# Mutating a minibinder against a DUF6778 family protein

The target is a DUF6778 family protein from Tateyamaria sp.

Target sequence: MALAAVGALAACASTPQVETSLASTLLVTEVRSSTTVQRTETALPKDQITQVAQAKVSSALKSANPSGSRPVRAEMVVTQFYIANPIAGALLGSSVSSISTEITLVDAATGDVVTPAFKVIGHTEARPTILGAAAIKSPNQELEIITNDLANEAKFAIYGN

Starting binder: HPRFKLNIQAEDGDGDYFNFLASDSDSYDEDAIKARLRQFFSNLEKLVGSLEDVDIEIDVVAASAEDRDDIRDIAEDVIDEFR

Predicted complex (target, then binder):
Amino acid sequence: MALAAVGALAACASTPQVETSLASTLLVTEVRSSTTVQRTETALPKDQITQVAQAKVSSALKSANPSGSRPVRAEMVVTQFYIANPIAGALLGSSVSSISTEITLVDAATGDVVTPAFKVIGHTEARPTILGAAAIKSPNQELEIITNDLANEAKFAIYGN
Amino acid sequence: HPRFKLNIQAEDGDGDYFNFLASDSDSYDEDAIKARLRQFFSNLEKLVGSLEDVDIEIDVVAASAEDRDDIRDIAEDVIDEFR
């Protein structure tokens, strides 16, 4: 009993990946995205996924700390994505779309690493097994959801809100 | 914001992709995570025949490196049960 309570009290899931005093200085001026995903058969084109993720994360990060005095660029690599489909969801009981990225913050002027790479994951809500397959939306709607979540998580990872 | 996210992508020999996700809306309890993982991999094995040639990528985000390593180890242990 006490051991489980100790784990729950950590609340560490809310801890940002960038130290607060450093983060408060940073102004993200650009988000550049790319992908290392190799497969060619995807529910949506890889370039579309990368570009939508870039747009959503850029919007969130560029407005997050307007008083920041140190311009940085976020280099975001999409390392994995999955757009849920009803057939696989029904067969496996897994109905979640997701996008996994690694973000490195670099000095906008010099390119020097300011923060080493950290992982950020966006996803749809977890659904119970087979019944969750009915909640899967169109591929474009799924992409919108996971990239919005990714943007929110990226902002939290850097700024703590 | 979640205490953890465990994201697993599997690619079978035919190039088909499958995904598992668990987050802190699930209690961080080793037995609960293992049960969900066993169900997923058991279903996947039935679908593809064997996990020997399935390429599995594990991504974990957690509040601490210790939690991240623990969650990754849990996932790897379950995968080993099927290989």
């Amino acid at each position: 009993m006490a051991l489980a309570a100790v784990g729950a009290l950590a609340a560490c899931a809310s801890t940002p990946q960038v130290e607060t005093s450093l983060a408060s200085t940073l102004l993200v001026t650009e988000v550049r995205s790319s992908t290392t995903v190799q497969r060619t058969e995807t529910a949506l084109p890889k370039d579309q996924i990368t570009q939508v993720a870039q747009a959503k994360v850029s919007s969130a990060l560029k407005s997050a700390n307007p008083s920041g005095s140190r311009p940085v660029r976020a280099e975001m690599v999409v390392t994995q994505f999955y757009i849920a489909n009803p057939i696989a969801g029904a067969l496996l009981g897994s109905s979640v779309s997701s996008i996994s990225t690694e973000i490195t913050l670099v000095d906008a002027a010099t390119g020097d690493v300011v923060t080493p790479a950290f992982k950020v994951i966006g996803h749809t809500e977890a659904r119970p097994t087979i019944l969750g397959a009915a909640a899967i939306k169109s591929p474009n709607q799924e992409l919108e959801i996971i990239t919005n979540d990714l943007a929110n998580e990226a902002k939290f990872a850097i700024y703590g809100n | 914001h979640p205490r953890f996210k465990l994201n697993i992508q599997a690619e079978d020999g035919d190039g088909d992709y499958f995904n598992f996700l668990a987050s802190d809306s699930d209690s961080y309890d080793e037995d609960a995570i293992k049960a969900r993982l066993r169900q997923f991999f058991s279903n996947l094995e039935k679908l593809v025949g064997s996990l020997e040639d399935v390429d599995i990528e594990i991504d974990v985000v957690a509040a601490s490196a210790e939690d991240r390593d623990d969650i990754r180890d849990i996932a790897e242990d379950v995968i080993d049960e099927f290989r």

Every structure and binding outcome described here is computed, not measured.

## 1. E57Q

Swapping E57 for glutamine in the binder's third strand leaves predicted affinity about the same. Both side chains only graze the target's T79 and Q80, so the charge seems to matter little here. The starting design stays.

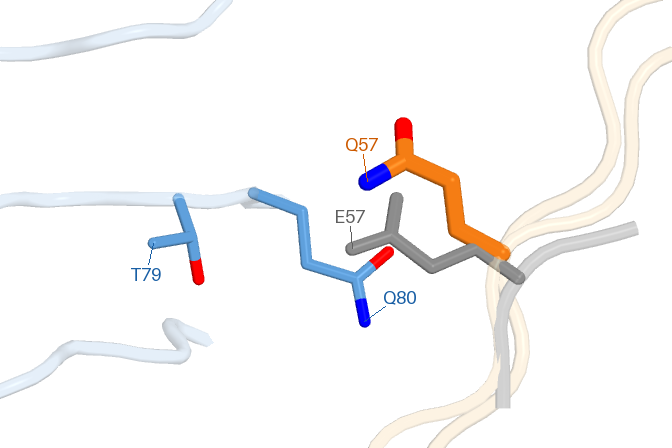
E57Q beside target T79 and Q80, with the old side chain in gray, the new one in orange and target residues in blue. Throughout, dashed lines are the polar contacts of just the one model drawn; a bond that most other predictions lack is treated as absent in the text.

## 2. F40A, D59N, V60Y

This mutant is predicted to bind about as well as the start, and is not kept. In the binder's first helix, A40 gives up most of phenylalanine's contact with target L92 and S94. N59 trades a salt bridge to target K119 for a hydrogen bond, while neighboring Y60 remains peripheral. The binder repositions and its D16 forms a salt bridge with target R39, which may offset the losses.

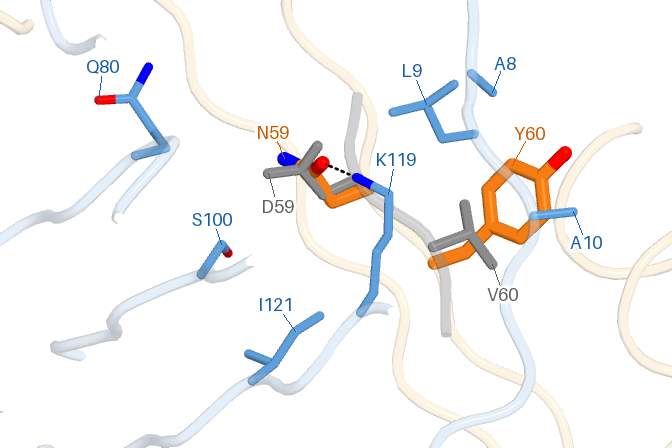
D59N and V60Y near target Q80, S100, K119 and I121.

## 3. H1A, Q9I, D59E

The calculation neither favors nor disfavors this combination, so the start remains. Binder A1 keeps contact with target F156 but loses N152 and E153. In the first strand, I9 rests against target Q80 without glutamine's hydrogen bonds, which appear dispensable. E59 preserves the negative charge and the salt bridge to target K119.

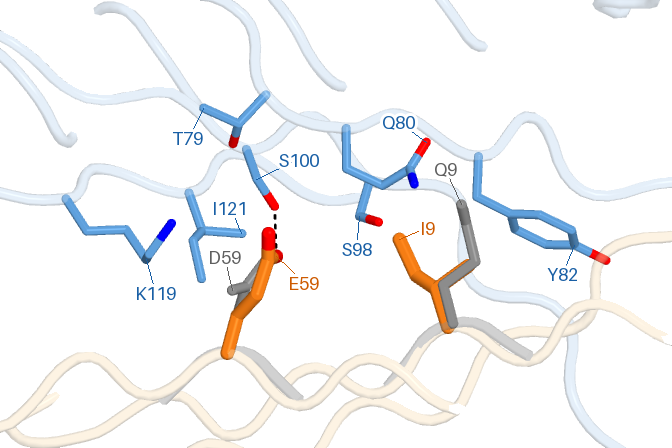
D59E and Q9I with target Q80, S100 and K119.

## 4. F4W, K5H, N7Y

These first-strand mutations are predicted to weaken binding and are dropped. The binder's K5 had hydrogen-bonded to the backbone of target I121 and formed salt bridges with D149 and E153. Histidine, shorter and mostly uncharged, keeps only target H123. Y7 holds target S98 but loses S100, position 4 makes no lasting contact either way, and the binder shifts. Losing the lysine is a plausible cause, though it is not isolated here.

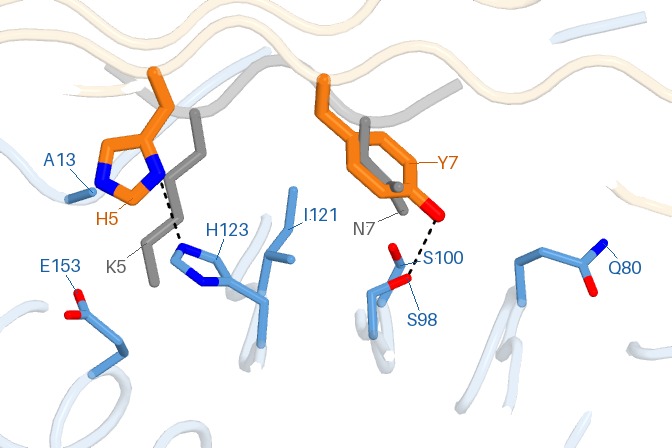
K5H and N7Y among target S98, S100, I121, H123 and E153.

## 5. Y17Q

Predicted affinity holds steady with Y17Q, in the binder's second strand. Tyrosine lay against target R39. Glutamine hydrogen-bonds to it and also reaches Y82, but the binder's Q9 loses its own bond to R39. The exchange looks even, and tyrosine stays.

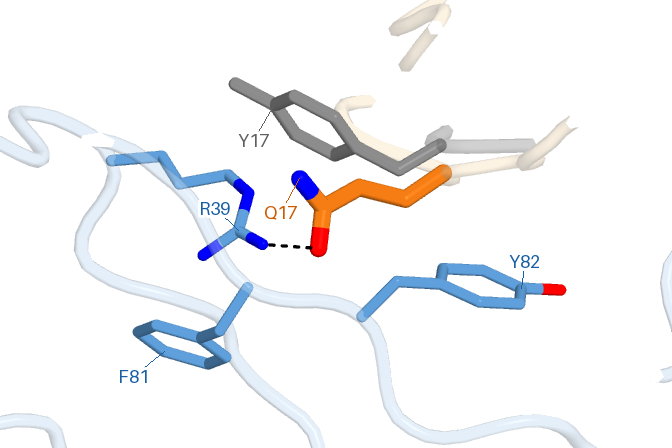
Y17Q beside target R39 and Y82.

## 6. R3K, D59N, V61A

This mutant is predicted to bind worse and is set aside. The binder's V61 had leaned on target K119 and I121; in a shifted arrangement, alanine meets C12, A13 and S14 instead. N59 again lacks the salt bridge, K3 is marginal, and binder K5 loses its bond to the target's I121 backbone. Since D59N was tolerated in mutant 2, the smaller side chain at 61 is a reasonable suspect.

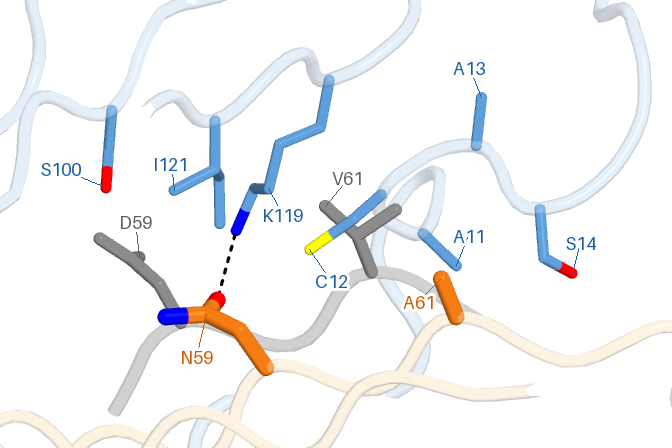
D59N and V61A with target C12, A13, S14, K119 and I121.

## 7. R3K

Alone, R3K makes no clear difference to predicted binding and is not adopted. Arginine only skimmed target G7, A8 and A13, and the lysine variant makes a backbone hydrogen bond to S14. This suggests that mutant 6 suffered mainly from its other changes.

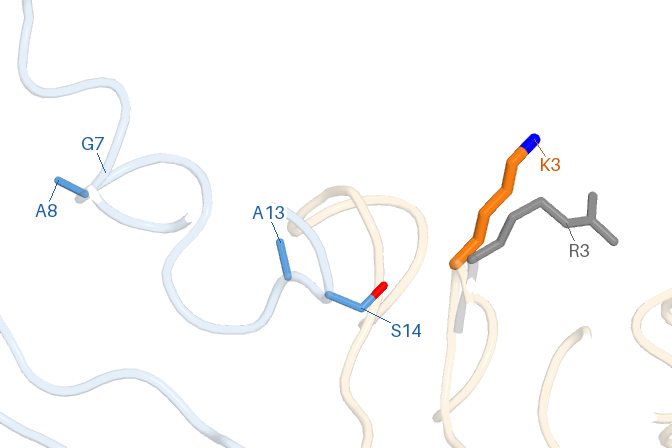
R3K near target G7, A8, A13 and S14.

## 8. Q9E, L47Q, A63W

Predicted affinity is lower for this trio, which is discarded. Binder E9 loses the hydrogen bonds to target R39, Q80 and F81, and the bulky W63 finds little to touch. Polar Q47 largely lets go of target L91, while binder L44 loses L92 and N19 loses its backbone bond to S94. Mutant 3 managed without the position 9 bonds, so loosening around the target's leucines may matter more.

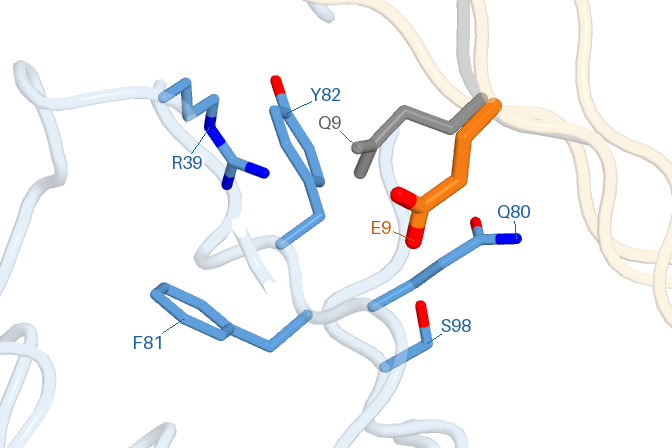
Q9E with target R39, Q80 and F81.

## 9. N19P, L21R, Q39D

The calculation disfavors this mutant, and the start stays. Proline at binder position 19 still touches target Y82, but the backbone hydrogen bond to S94 disappears; proline has no amide hydrogen and fits strands poorly. R21 keeps leucine's contacts with target V96 and H123 and adds hydrogen bonds along H123 to E125, apparently without making up the loss. Binder position 39 stays off the interface.

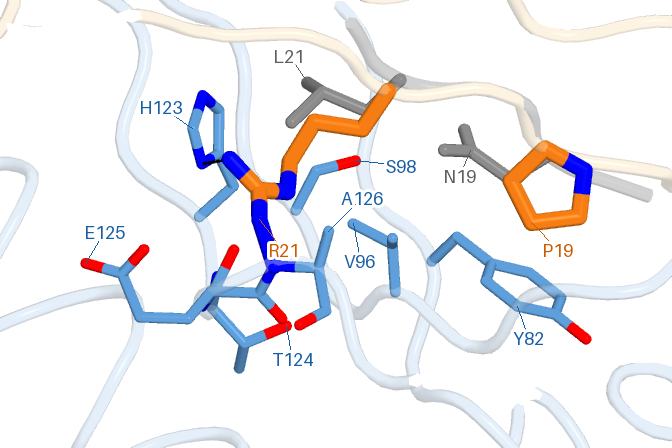
L21R and N19P with target Y82, V96, H123, T124 and E125.

## 10. L21I

With L21I, the binder is predicted to bind much as before. Isoleucine keeps the second strand's contacts with target V96 and H123 and adds S98. Rearranging a hydrophobic side chain of the same size seems to achieve little, so leucine remains.

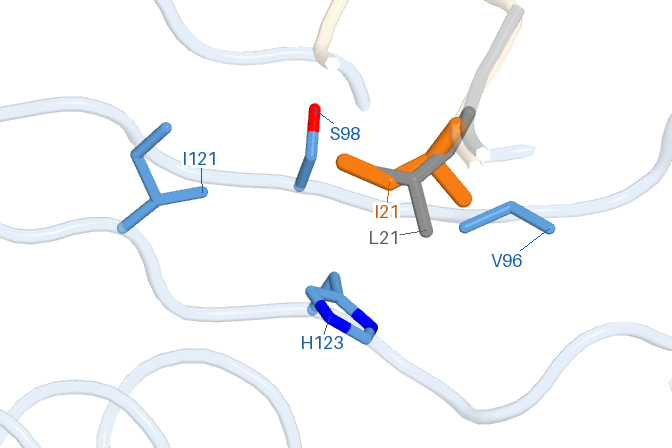
L21I against target V96, S98 and H123.

## 11. H1L, K5H, L47I

This combination is predicted to bind far worse and is rejected. The calculation cannot place the binder reliably, so there are no new contacts to interpret. Originally, binder H1 and K5 both engaged target E153, and L47 touched L91. Removing both partners of E153 could be costly, but the mutations cannot be separated.

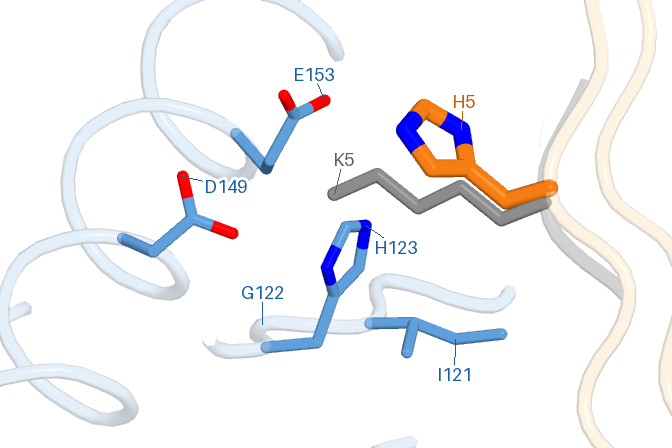
K5H with target I121, H123, D149 and E153.

## 12. Q9N, L21F, A63P

Predicted affinity is far higher, and this mutant becomes the best design so far. The binder's F21 spreads across target V96, S98, I121 and H123, where leucine reached only V96 and H123. A broad aromatic ring plausibly covers this strand surface better.

The shorter N9 withdraws from target Q80, which now hydrogen-bonds to binder Y17. Loop residue 63 exchanges target C12 for T15. Binder K5 loses its bonds to target H123 and D149, and N7 its bond to S98. All three mutations carry forward, with their individual shares unresolved.

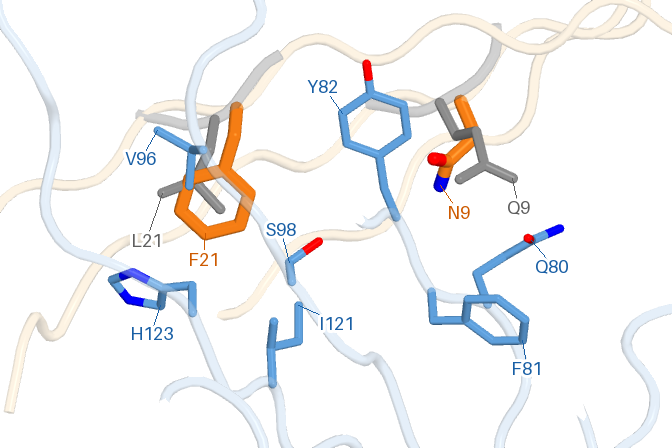
L21F and Q9N with target Q80, Y82, V96, S98, I121 and H123.

## 13. N43R

Adding N43R in the binder's first helix is predicted to strengthen binding, making this the best design so far. Asparagine was only brushing target L91 and L92, whereas arginine lies against L92. No salt bridge appears, so the benefit probably comes from the long hydrocarbon stem covering the leucine.

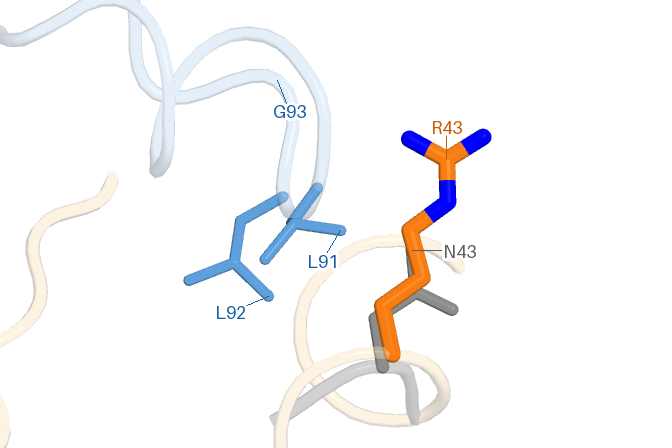
N43R beside target L91, L92 and G93.

## 14. K5V

K5V is strongly disfavored by the calculation, so lysine stays. Valine still touches target I121 but loses the hydrogen bond to its backbone, the contact with H123 and the salt bridge to E153. This site appears to need both reach and positive charge, which also fits the two mutants containing K5H.

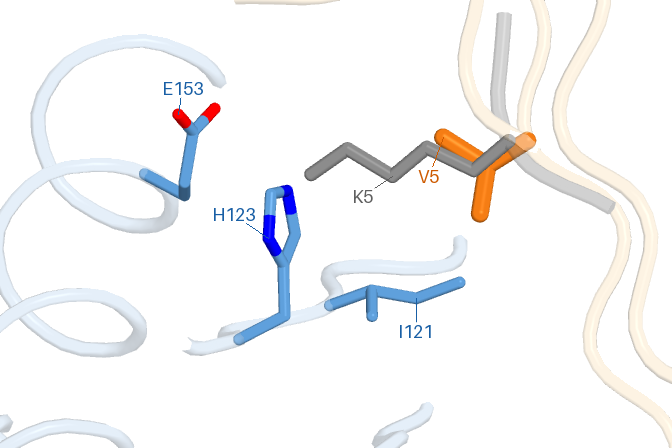
K5V with target I121, H123 and E153.

## 15. R3K, L44Q, D59V

Together these are predicted to weaken binding sharply, and none is kept. Binder K3 loses target S14, and polar Q44 leaves L92. V59 touches target I121 but cannot form aspartate's salt bridge with K119. The binder also moves, pulling its K5 away from I121. R3K was harmless in the starting design, which points tentatively to the other two mutations.

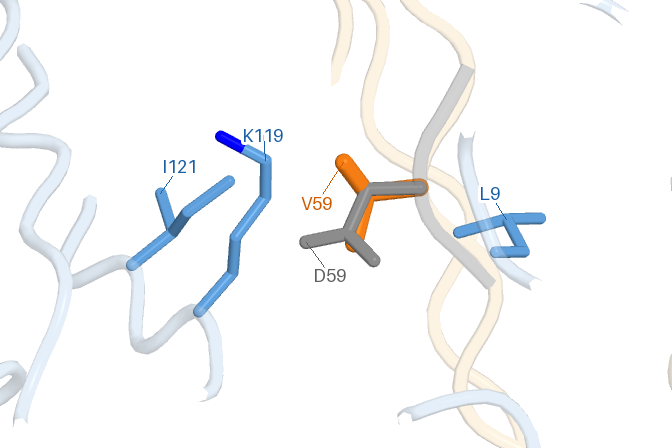
D59V with target K119 and I121, the old binder overlaid on the new pose.

## 16. F21I

Replacing F21 with isoleucine gives much lower predicted affinity, and phenylalanine stays. The smaller side chain holds target V96 and H123 but loses S98 and I121 as the binder shifts. Isoleucine and leucine were about equivalent in mutant 10, so the ring likely supplied much of the gain in mutant 12.

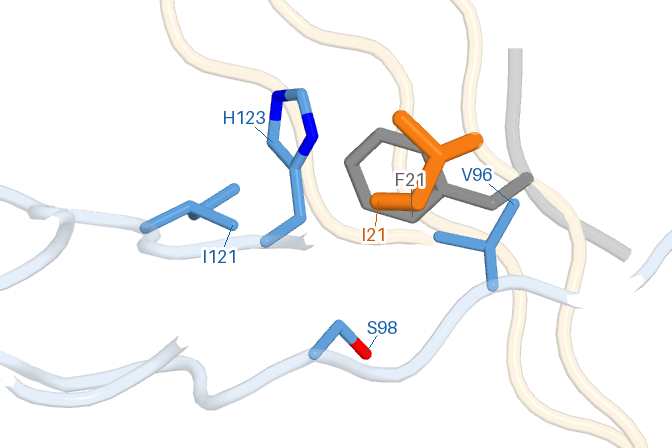
F21I with target V96, S98, I121 and H123.

## 17. N19L

The N19L mutant is predicted to bind far worse and is dropped. Asparagine lay against target Y82, with its backbone hydrogen-bonded to S94. Leucine loses both interactions and only grazes S94. The binder moves, its Y17 leaving target R39 and Y82 and its F18 leaving L92. Leucine could make the same backbone bond in principle, so asparagine's compact, polar side chain may be what lets the strand settle here.

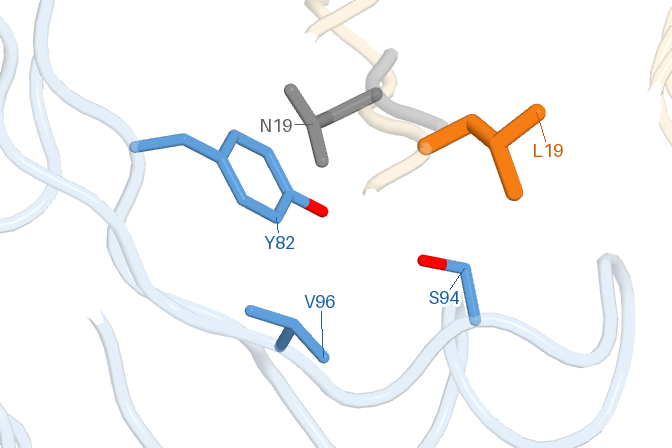
N19L near target Y82, S94 and V96.

## 18. A65E

A65E leaves predicted binding essentially unchanged and is not adopted. Neither alanine nor glutamate at this spot in the binder's second helix makes a lasting contact with the target.

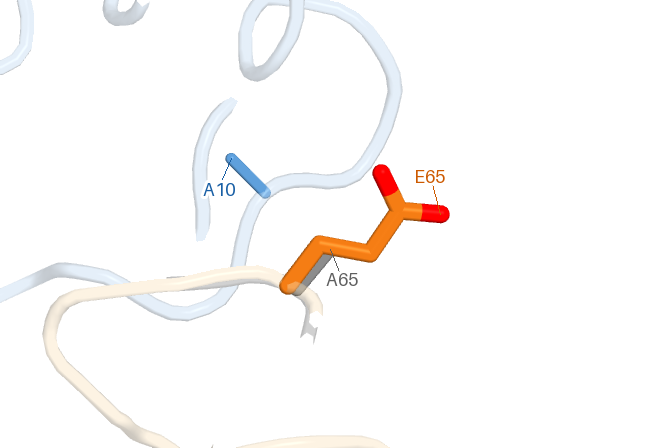
A65E with target A10.

## The final design

The best design overall is mutant 13, carrying Q9N, L21F, N43R and A63P. It is predicted to bind far better than the start, with a confidently modelled interface.

Final binder: HPRFKLNINAEDGDGDYFNFFASDSDSYDEDAIKARLRQFFSRLEKLVGSLEDVDIEIDVVAPSAEDRDDIRDIAEDVIDEFR

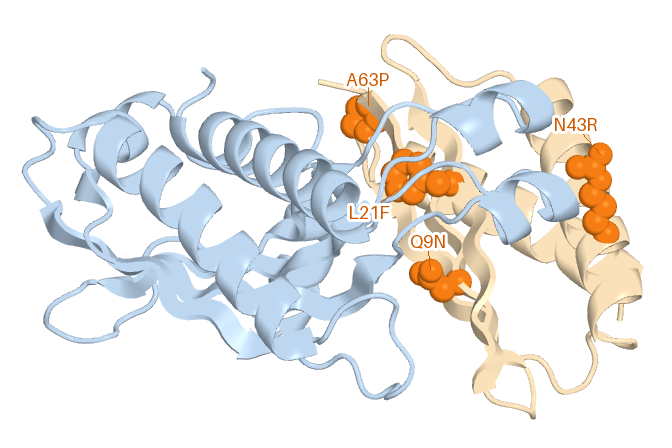
The final complex, with the target in pale blue, the binder in pale orange and side chains that differ from the start as orange spheres.

## What this target wants from a binder

The predictions most clearly favor three binder strand residues. Position 21 wants an aromatic ring spanning target V96, S98, I121 and H123. Position 5 wants a long, positive side chain that reaches target E153 while the residue also bonds to the I121 backbone. Position 19 does best as asparagine, beside target Y82 and backbone-bonded to S94.

The calculations also favor covering target L92, using binder F18, F40, L44 and L47 plus the long stem of R43. On the third strand, an acid at 59 facing target K119 and a valine at 61 against I121 look useful. The evidence for these two, and for L44 and L47, comes only from combined mutants. Binder positions 3, 17, 57 and 65 tolerate the single substitutions tried.

The predictions argue against shortening K5, shrinking F21, or putting leucine or proline at 19. More tentatively, they disfavor glutamine in place of the binder leucines that face the target's L91 and L92.